Designing a nanobody against an ABM domain-containing protein

The target is a eukaryotic ABM domain-containing protein: MGTGVFVTVTVPADKVEEFLKVMEADVKGSRAEKGCQRFDLLDLGDNKFSFYEVYEDADAMAHHKTLPHYKGWADFKAANMDTVGASQTVVKFATAGPFP

The starting nanobody, numbered sequentially along its chain: EVQLVESGGGLVQAGESLRLSCAASGSIFNIDFIGWYRQPPGKQREGVAAITDDGTGNYAESVKGRFAISKANAKNTVYLQMNSLRPEDTAVYYCKVTTMFFGYWGQGTQVTVSS

Predicted structure:
């Protein structure tokens, strides 16, 4: 039974290149975590992006938040608190199955 | 439930210092960063400083070198040391805790800097 989040942010045009580098690291690092079942970066257009994340349980999600690639994302939000940070929305969900 | 209480605002003269505190009641998990925002009279709220969970500070260009953000984890408290204050620093200052999921805002504290 998986636990997930669907995150959406809007990124200023002049920050998109940096954002994509940060998220490349976060996606690659997250996909290497034992308890991460899915981590996808989605381009919604108009500099809006979503992350589709699924973890095997709540402990795996908590572990994800302790890692350097997550810290890189948190730091990027802090450095862009008025724009990226302010735009963030999150929907939490459980997987209904089958998954993966 | 998390409540944030700012304190330390007041009226000061240009060039003086103030230290703002933001105390959290309750447990806050999964903090991405804690920030100070300000709303000058007649203007939109703007970011001032942010501190990540590991203690790294980020600052708006207008306050770099004058303001310092710090935290005392054992007390669930974040501080904003404001030095060399200028009249344009006059604003209501708000504390915000940003987690993976939500932001929690304080009520604000007035800072007024007279020339």
């Amino acid at each position: 039974m998986g636990t997930g989040v669907f995150v959406t942010v809007t990124v200023p045009a002049d920050k998109v290149e940096e954002f994509l580098k940060v998220m490349e690291a976060d996606v690659k690092g997250s996909r290497a975590e034992k308890g991460c079942q899915r981590f996808d970066l989605l381009d919604l257009g108009d500099n809006k992006f979503s992350f589709y994340e699924v973890y095997e349980d709540a402990d795996a999600m908590a572990h994800h938040k302790t890692l350097p690639h997550y810290k890189g994302w948190a730091d990027f939000k802090a450095a862009n608190m008025d724009t990226v940070g302010a735009s963030q929305t999150v929907v939490k969900f459980a997987t209904a199955g089958p998954f993966p | 439930e998390v409540q944030l209480v700012e304190s330390g605002g007041g009226l000061v003269q240009a060039g003086e210092s103030l230290r703002l505190s933001c105390a959290a009641s309750g447990s806050i998990f999964n903090i991405d960063f804690i920030g100070w925002y300000r709303q000058p009279p007649g203007k939109q709220r703007e970011g001032v400083a942010a501190i990540t969970d590991d203690g790294t500070g980020n600052y708006a260009e207008s306050v770099k070198g004058r303001f310092a953000i710090s935290k005392a984890n054992a007390k669930n408290t974040v501080y904003l040391q404001m030095n060399s204050l200028r009249p344009e620093d006059t604003a209501v200052y708000y504390c915000k805790v940003t987690t993976m999921f939500f932001g929690y805002w304080g009520q604000g504290t007035q800072v007024t800097v007279s020339s």

All structures and binding outcomes here are computed predictions, not measurements.

Problem: Would you expect F33V with F101I to loosen the nanobody's hold on the target?

Solution: Yes, it is predicted to loosen, and no reliable pose emerges. In the starting design, Phe33 in CDR1 lies against the target's helical Lys77, Ala78 and Met81, while Phe101 in CDR3 meets target Val5, Met61 and Lys92. Smaller, branched side chains may cover these surfaces poorly, though either swap could be responsible.

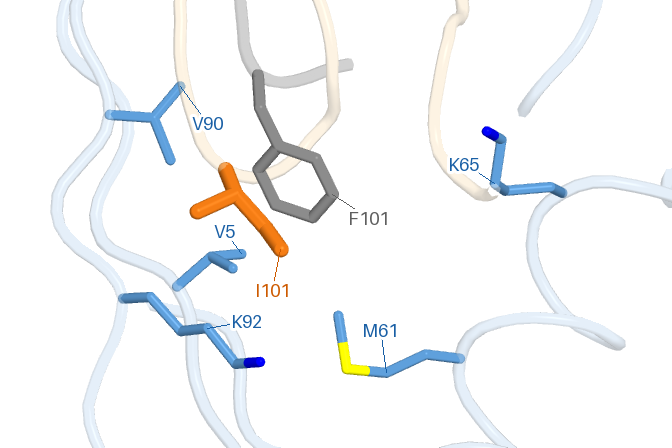
F101I beside target Val5, Met61 and Lys92, with the old side chain gray, the new one orange and target residues blue. The close-ups each come from a single predicted structure, whose polar contacts are dashed; some don't hold up in repeat predictions, and the text doesn't count them.

Problem: Is the I31V, N58H variant likely to gain or lose affinity?

Solution: A gain is predicted, and it becomes the incumbent, the design to beat. His58 in CDR2 keeps asparagine's contacts with target Ala78 and Ala79 and adds a hydrogen bond to target Asp75. That plausibly helps, even as the nanobody's Asp54 loses its salt bridge to target Lys71. Neither residue at position 31 makes steady contact.

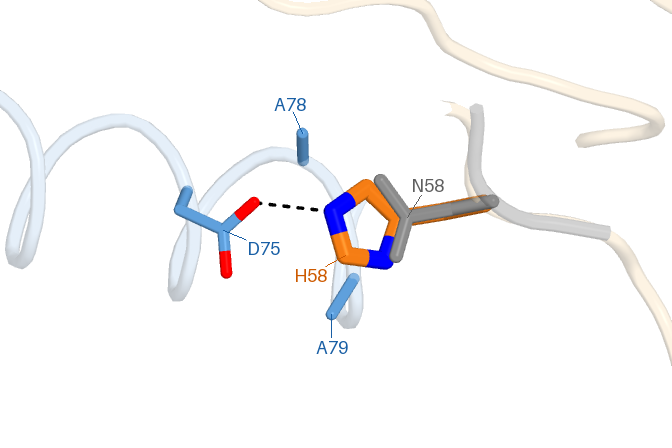
N58H with target Asp75, Ala78 and Ala79.

Problem: Should you expect F33W, G35R and T56V to boost binding?

Solution: No, expect a steep decline, with no dependable pose. The nanobody's Gly35 only grazes target Met81, as its Thr56 does target Asp75. Tryptophan and arginine together may crowd the area around Met81, and arginine brings a charge to this nonpolar patch.

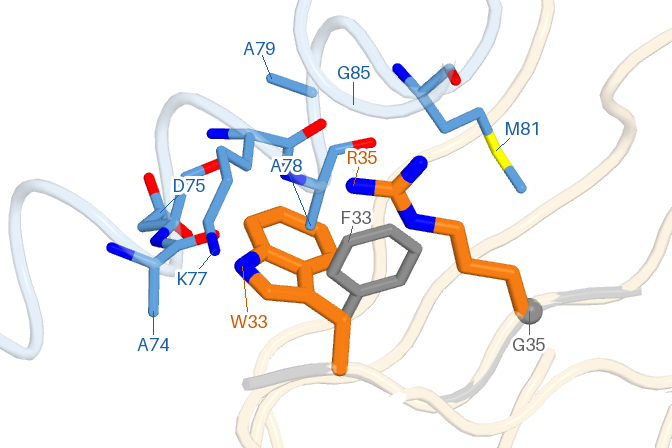
F33W and G35R laid onto the earlier pose, near target Lys77, Ala78 and Met81.

Problem: Does binding survive D53S, G55S and F101L intact?

Solution: Yes, predicted binding is about the same, and the incumbent stays. In CDR2, Ser53 newly brushes target Lys71, and position 55 still makes no steady contact. Leu101 keeps target Val5 but loses Met61 and Lys92, suggesting that the ring's full reach is dispensable.

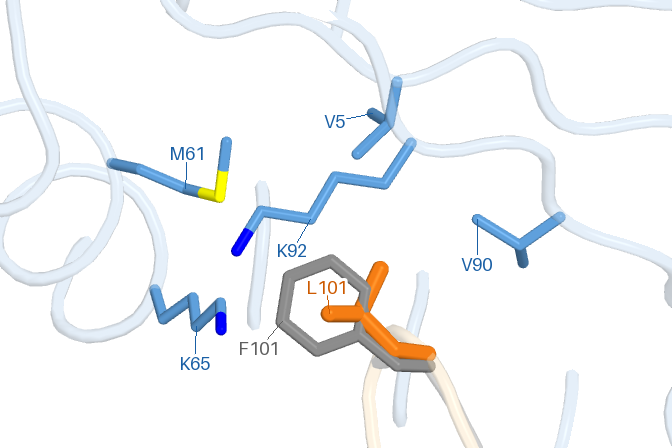
F101L with target Val5, Met61 and Lys92.

Problem: Do F33H and A50V leave the nanobody binding better or worse than the incumbent?

Solution: Far worse in the prediction, which settles on no pose. Ala50 in CDR2 shares target Ala78 and Met81 with the nanobody's Phe33. Histidine is more polar than phenylalanine and valine is bulkier than alanine, so either could upset a snug hydrophobic fit.

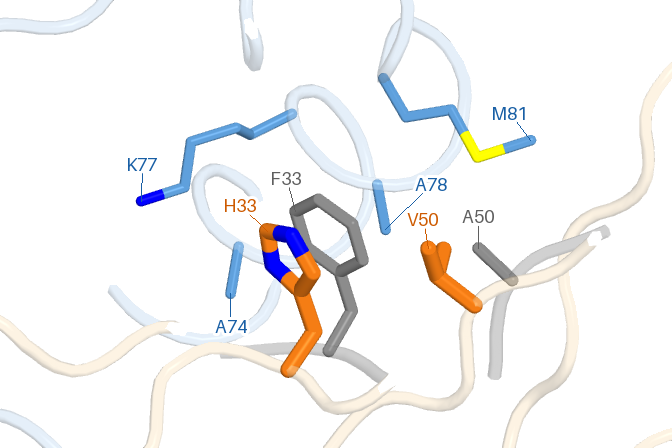
F33H and A50V with target Lys77, Ala78 and Met81.

Problem: Would you expect A50M with F101W to loosen the hold?

Solution: Yes, the modelled hold loosens greatly, and the pose is uncertain. Both swaps add bulk. Both variants that enlarge the nanobody's Ala50 have fared badly, hinting at little room against target Ala78 and Met81, although each carries a second swap.

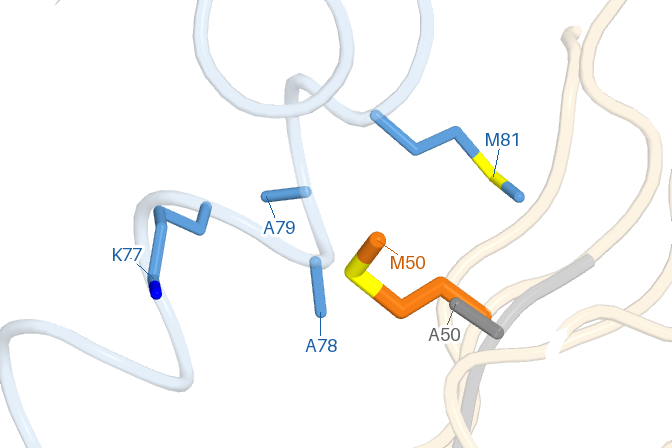
A50M laid onto the earlier pose, near target Ala78 and Met81.

Problem: Is the H58N, F101A variant likely to gain or lose affinity?

Solution: It is predicted to lose affinity. Asn58 still rests on target Ala78 and Ala79, but the hydrogen bond to Asp75 goes, and the nanobody's Asp54 now sits near that like charge. Ala101 merely skims target Val90 and Lys92. The result fits a useful role for His58 without isolating it.

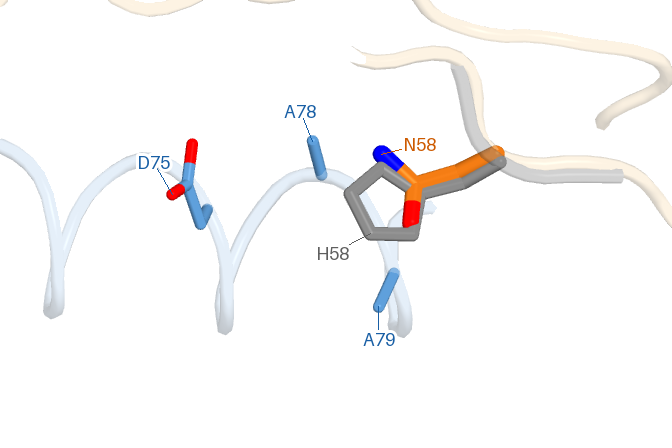
H58N with target Asp75, Ala78 and Ala79.

Problem: Should you expect F33Y with F101Q to boost binding?

Solution: No, expect a decline. Tyr33 keeps phenylalanine's partners and reaches target Gly85. Gln101 keeps target Met61 and hydrogen-bonds to Lys65, but leaves Val5 and Lys92. The nanobody's Tyr37 also gains a hydrogen bond to the target Met81 backbone, and its Met100 adds target Tyr55 and His64. These additions may not repay the cost of placing polar groups on nonpolar surfaces.

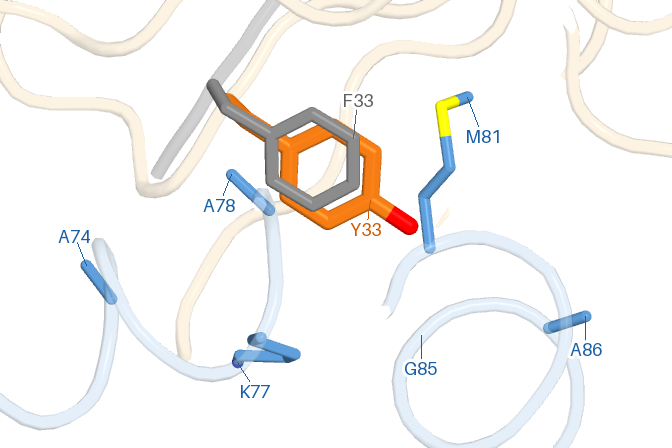
F33Y with target Lys77, Ala78, Met81 and Gly85.

Problem: Does binding survive F33M and T52M intact?

Solution: No, computed binding weakens severely, leaving no credible pose. Methionine lacks the flat face that the nanobody's Phe33 offers the helix. At CDR2 position 52, it replaces a small polar threonine beside target Asp75 with a long nonpolar chain. Either change could hurt.

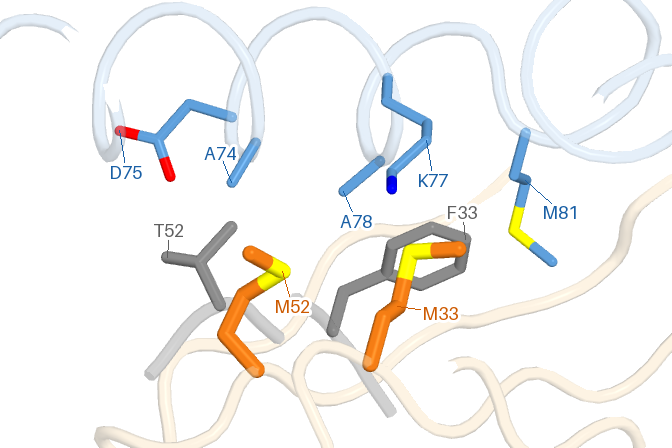
F33M and T52M with target Asp75, Lys77, Ala78 and Met81.

Problem: Do D32T, T52W and F101L leave binding better or worse?

Solution: Much worse, as modelled, with no trustworthy pose. Asp32 in CDR1 hydrogen-bonds to target Tyr70, touches Ala74 and forms a salt bridge with Lys77, which threonine cannot do. Trp52 may also crowd target Asp75. F101L was tolerated earlier, so the other two swaps are likelier causes.

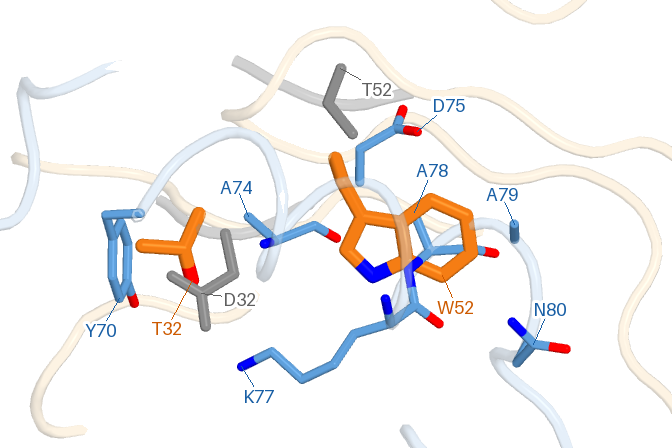
T52W and D32T laid onto the earlier pose, near target Tyr70, Asp75 and Lys77.

Problem: Would you expect D32Y, T52N and T99Y to loosen the hold?

Solution: Yes, a large loss is predicted, and the placement is unresolved. Tyr32 removes the charge facing target Lys77, Asn52 alters the contact with target Asp75, and Tyr99 adds a ring where CDR3 only grazed target Gln88. The missing charge is one plausible cause.

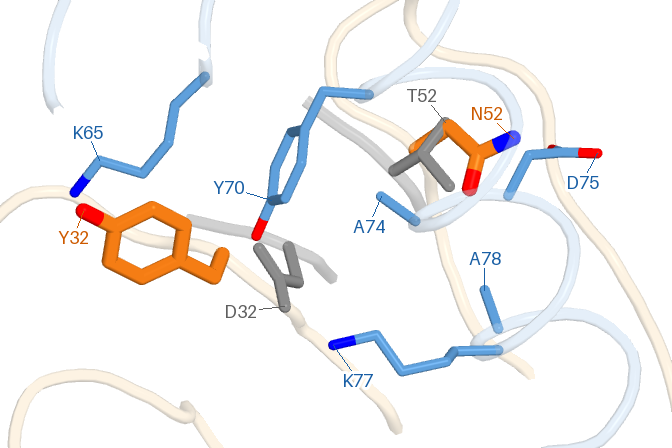
D32Y and T52N laid onto the earlier pose, near target Tyr70, Asp75 and Lys77.

Problem: Is the D32I, F101I variant likely to gain or lose affinity?

Solution: It is expected to lose a great deal, and yields no convincing pose. Ile32 can neither pair with target Lys77 nor hydrogen-bond to Tyr70. All three variants replacing Asp32 have fared very badly, which suggests its carboxylate matters, though Ile101 may contribute here.

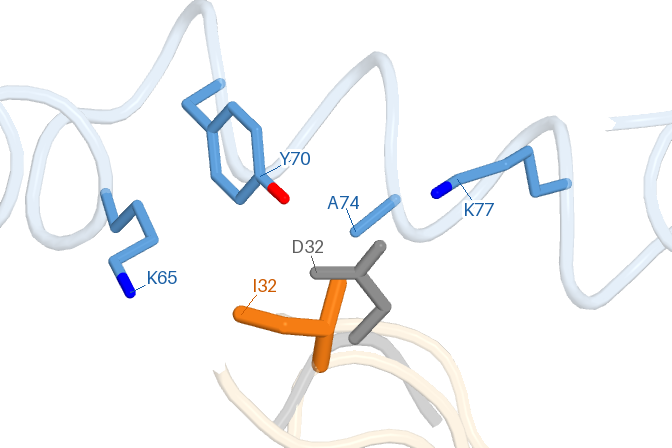
D32I laid onto the earlier pose, near target Tyr70, Ala74 and Lys77.

Problem: Should you expect G57A with F101L to boost binding?

Solution: Yes, a boost is predicted, and this variant becomes the incumbent. The contacts do not explain it: position 57 has no steady partner before or after, and Leu101 only skims target Val5, Val90 and Lys92. Since F101L appeared earlier in a variant with no gain, alanine may help by stiffening CDR2.

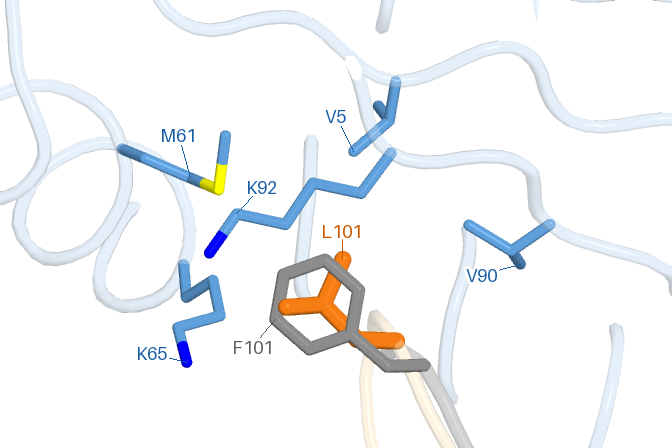
F101L with target Val5, Val90 and Lys92.

Problem: Does binding survive N30D, I34V and F102N intact?

Solution: Yes, and it is predicted to improve, so all three swaps carry forward. The incumbent's Asn30 has no steady partner, whereas Asp30 forms a salt bridge from CDR1 to target Lys65. That charge pairing is the likeliest explanation. Positions 34 and 102 make no steady contact either way, though indirect effects remain possible.

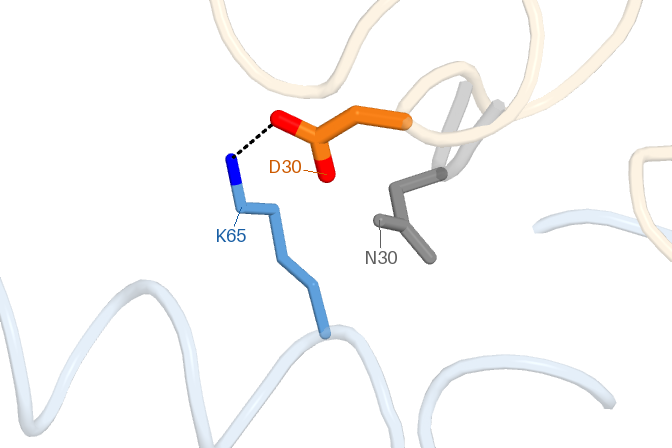
N30D with target Lys65.

Problem: Do F33Y and T52M leave binding better or worse than the incumbent?

Solution: Worse, by prediction. Tyr33 retains target Lys77, Ala78 and Met81, and Met52 touches target Ala74 as well as Asp75, so no lost contact explains the drop. A hydroxyl near the hydrophobic patch, or a nonpolar chain against Asp75, may be a poorer match.

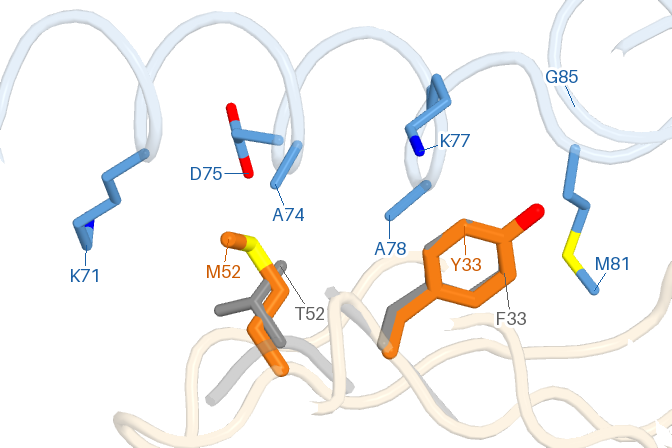
F33Y and T52M with target Ala74, Asp75, Lys77, Ala78 and Met81.

Problem: Would you expect H58I with T99H to loosen the hold?

Solution: Yes, the computed hold loosens sharply, with no reliable pose. Ile58 cannot make histidine's hydrogen bond to target Asp75, and His99 adds bulk where threonine lightly touched target Lys77 and Gln88. Both variants that remove His58 decline, though each has another swap.

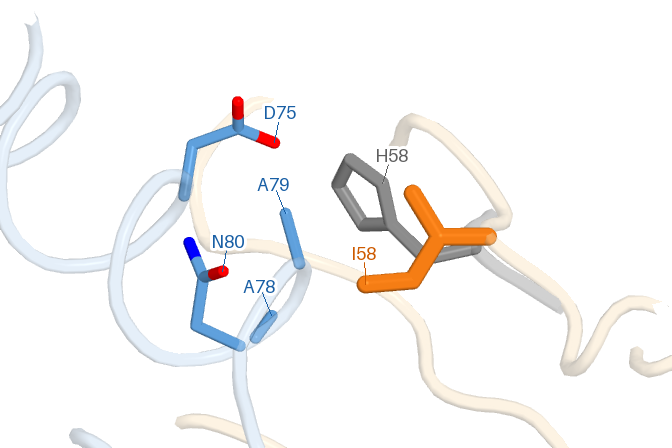
H58I laid onto the earlier pose, near target Asp75, Ala78 and Ala79.

The best design carries N30D, I31V, I34V, G57A, N58H, F101L and F102N. It has a confidently modelled interface and is predicted to bind far better than the start.

Its sequence: EVQLVESGGGLVQAGESLRLSCAASGSIFDVDFVGWYRQPPGKQREGVAAITDDGTAHYAESVKGRFAISKANAKNTVYLQMNSLRPEDTAVYYCKVTTMLNGYWGQGTQVTVSS

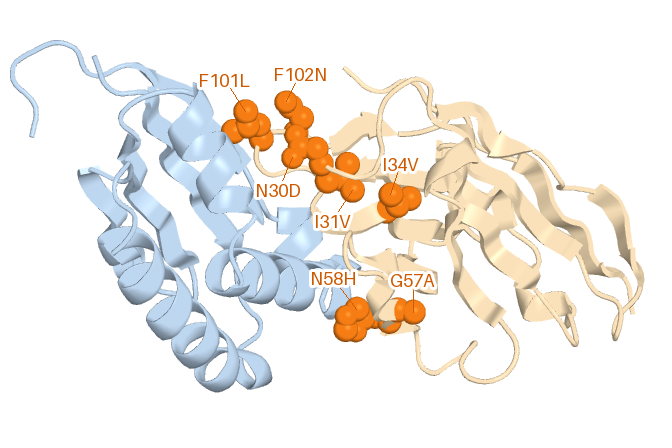
The final complex, with the target pale blue, the nanobody pale orange and side chains that differ from the start as orange spheres.

The predictions favor a nanobody with a hydrophobic center against target Ala78 and Met81: Phe33, a small Ala50 and framework Tyr37. Around it they favor matched polar groups, with acidic Asp32 facing target Tyr70 and Lys77, acidic Asp30 facing target Lys65, and His58 and a compact Thr52 beside target Asp75. The nanobody's Gly47 adds a backbone hydrogen bond to target Asp82, and its Met100 lies against target Met61, Lys65 and Tyr70, though neither was varied. Position 101 accepts leucine and appears not to need a ring.

The predictions disfavor replacing the nanobody's Asp32, Phe33 or His58, and adding bulk at its positions 35, 50, 52 or 99. Every variant combines swaps, so each of these preferences is an inference.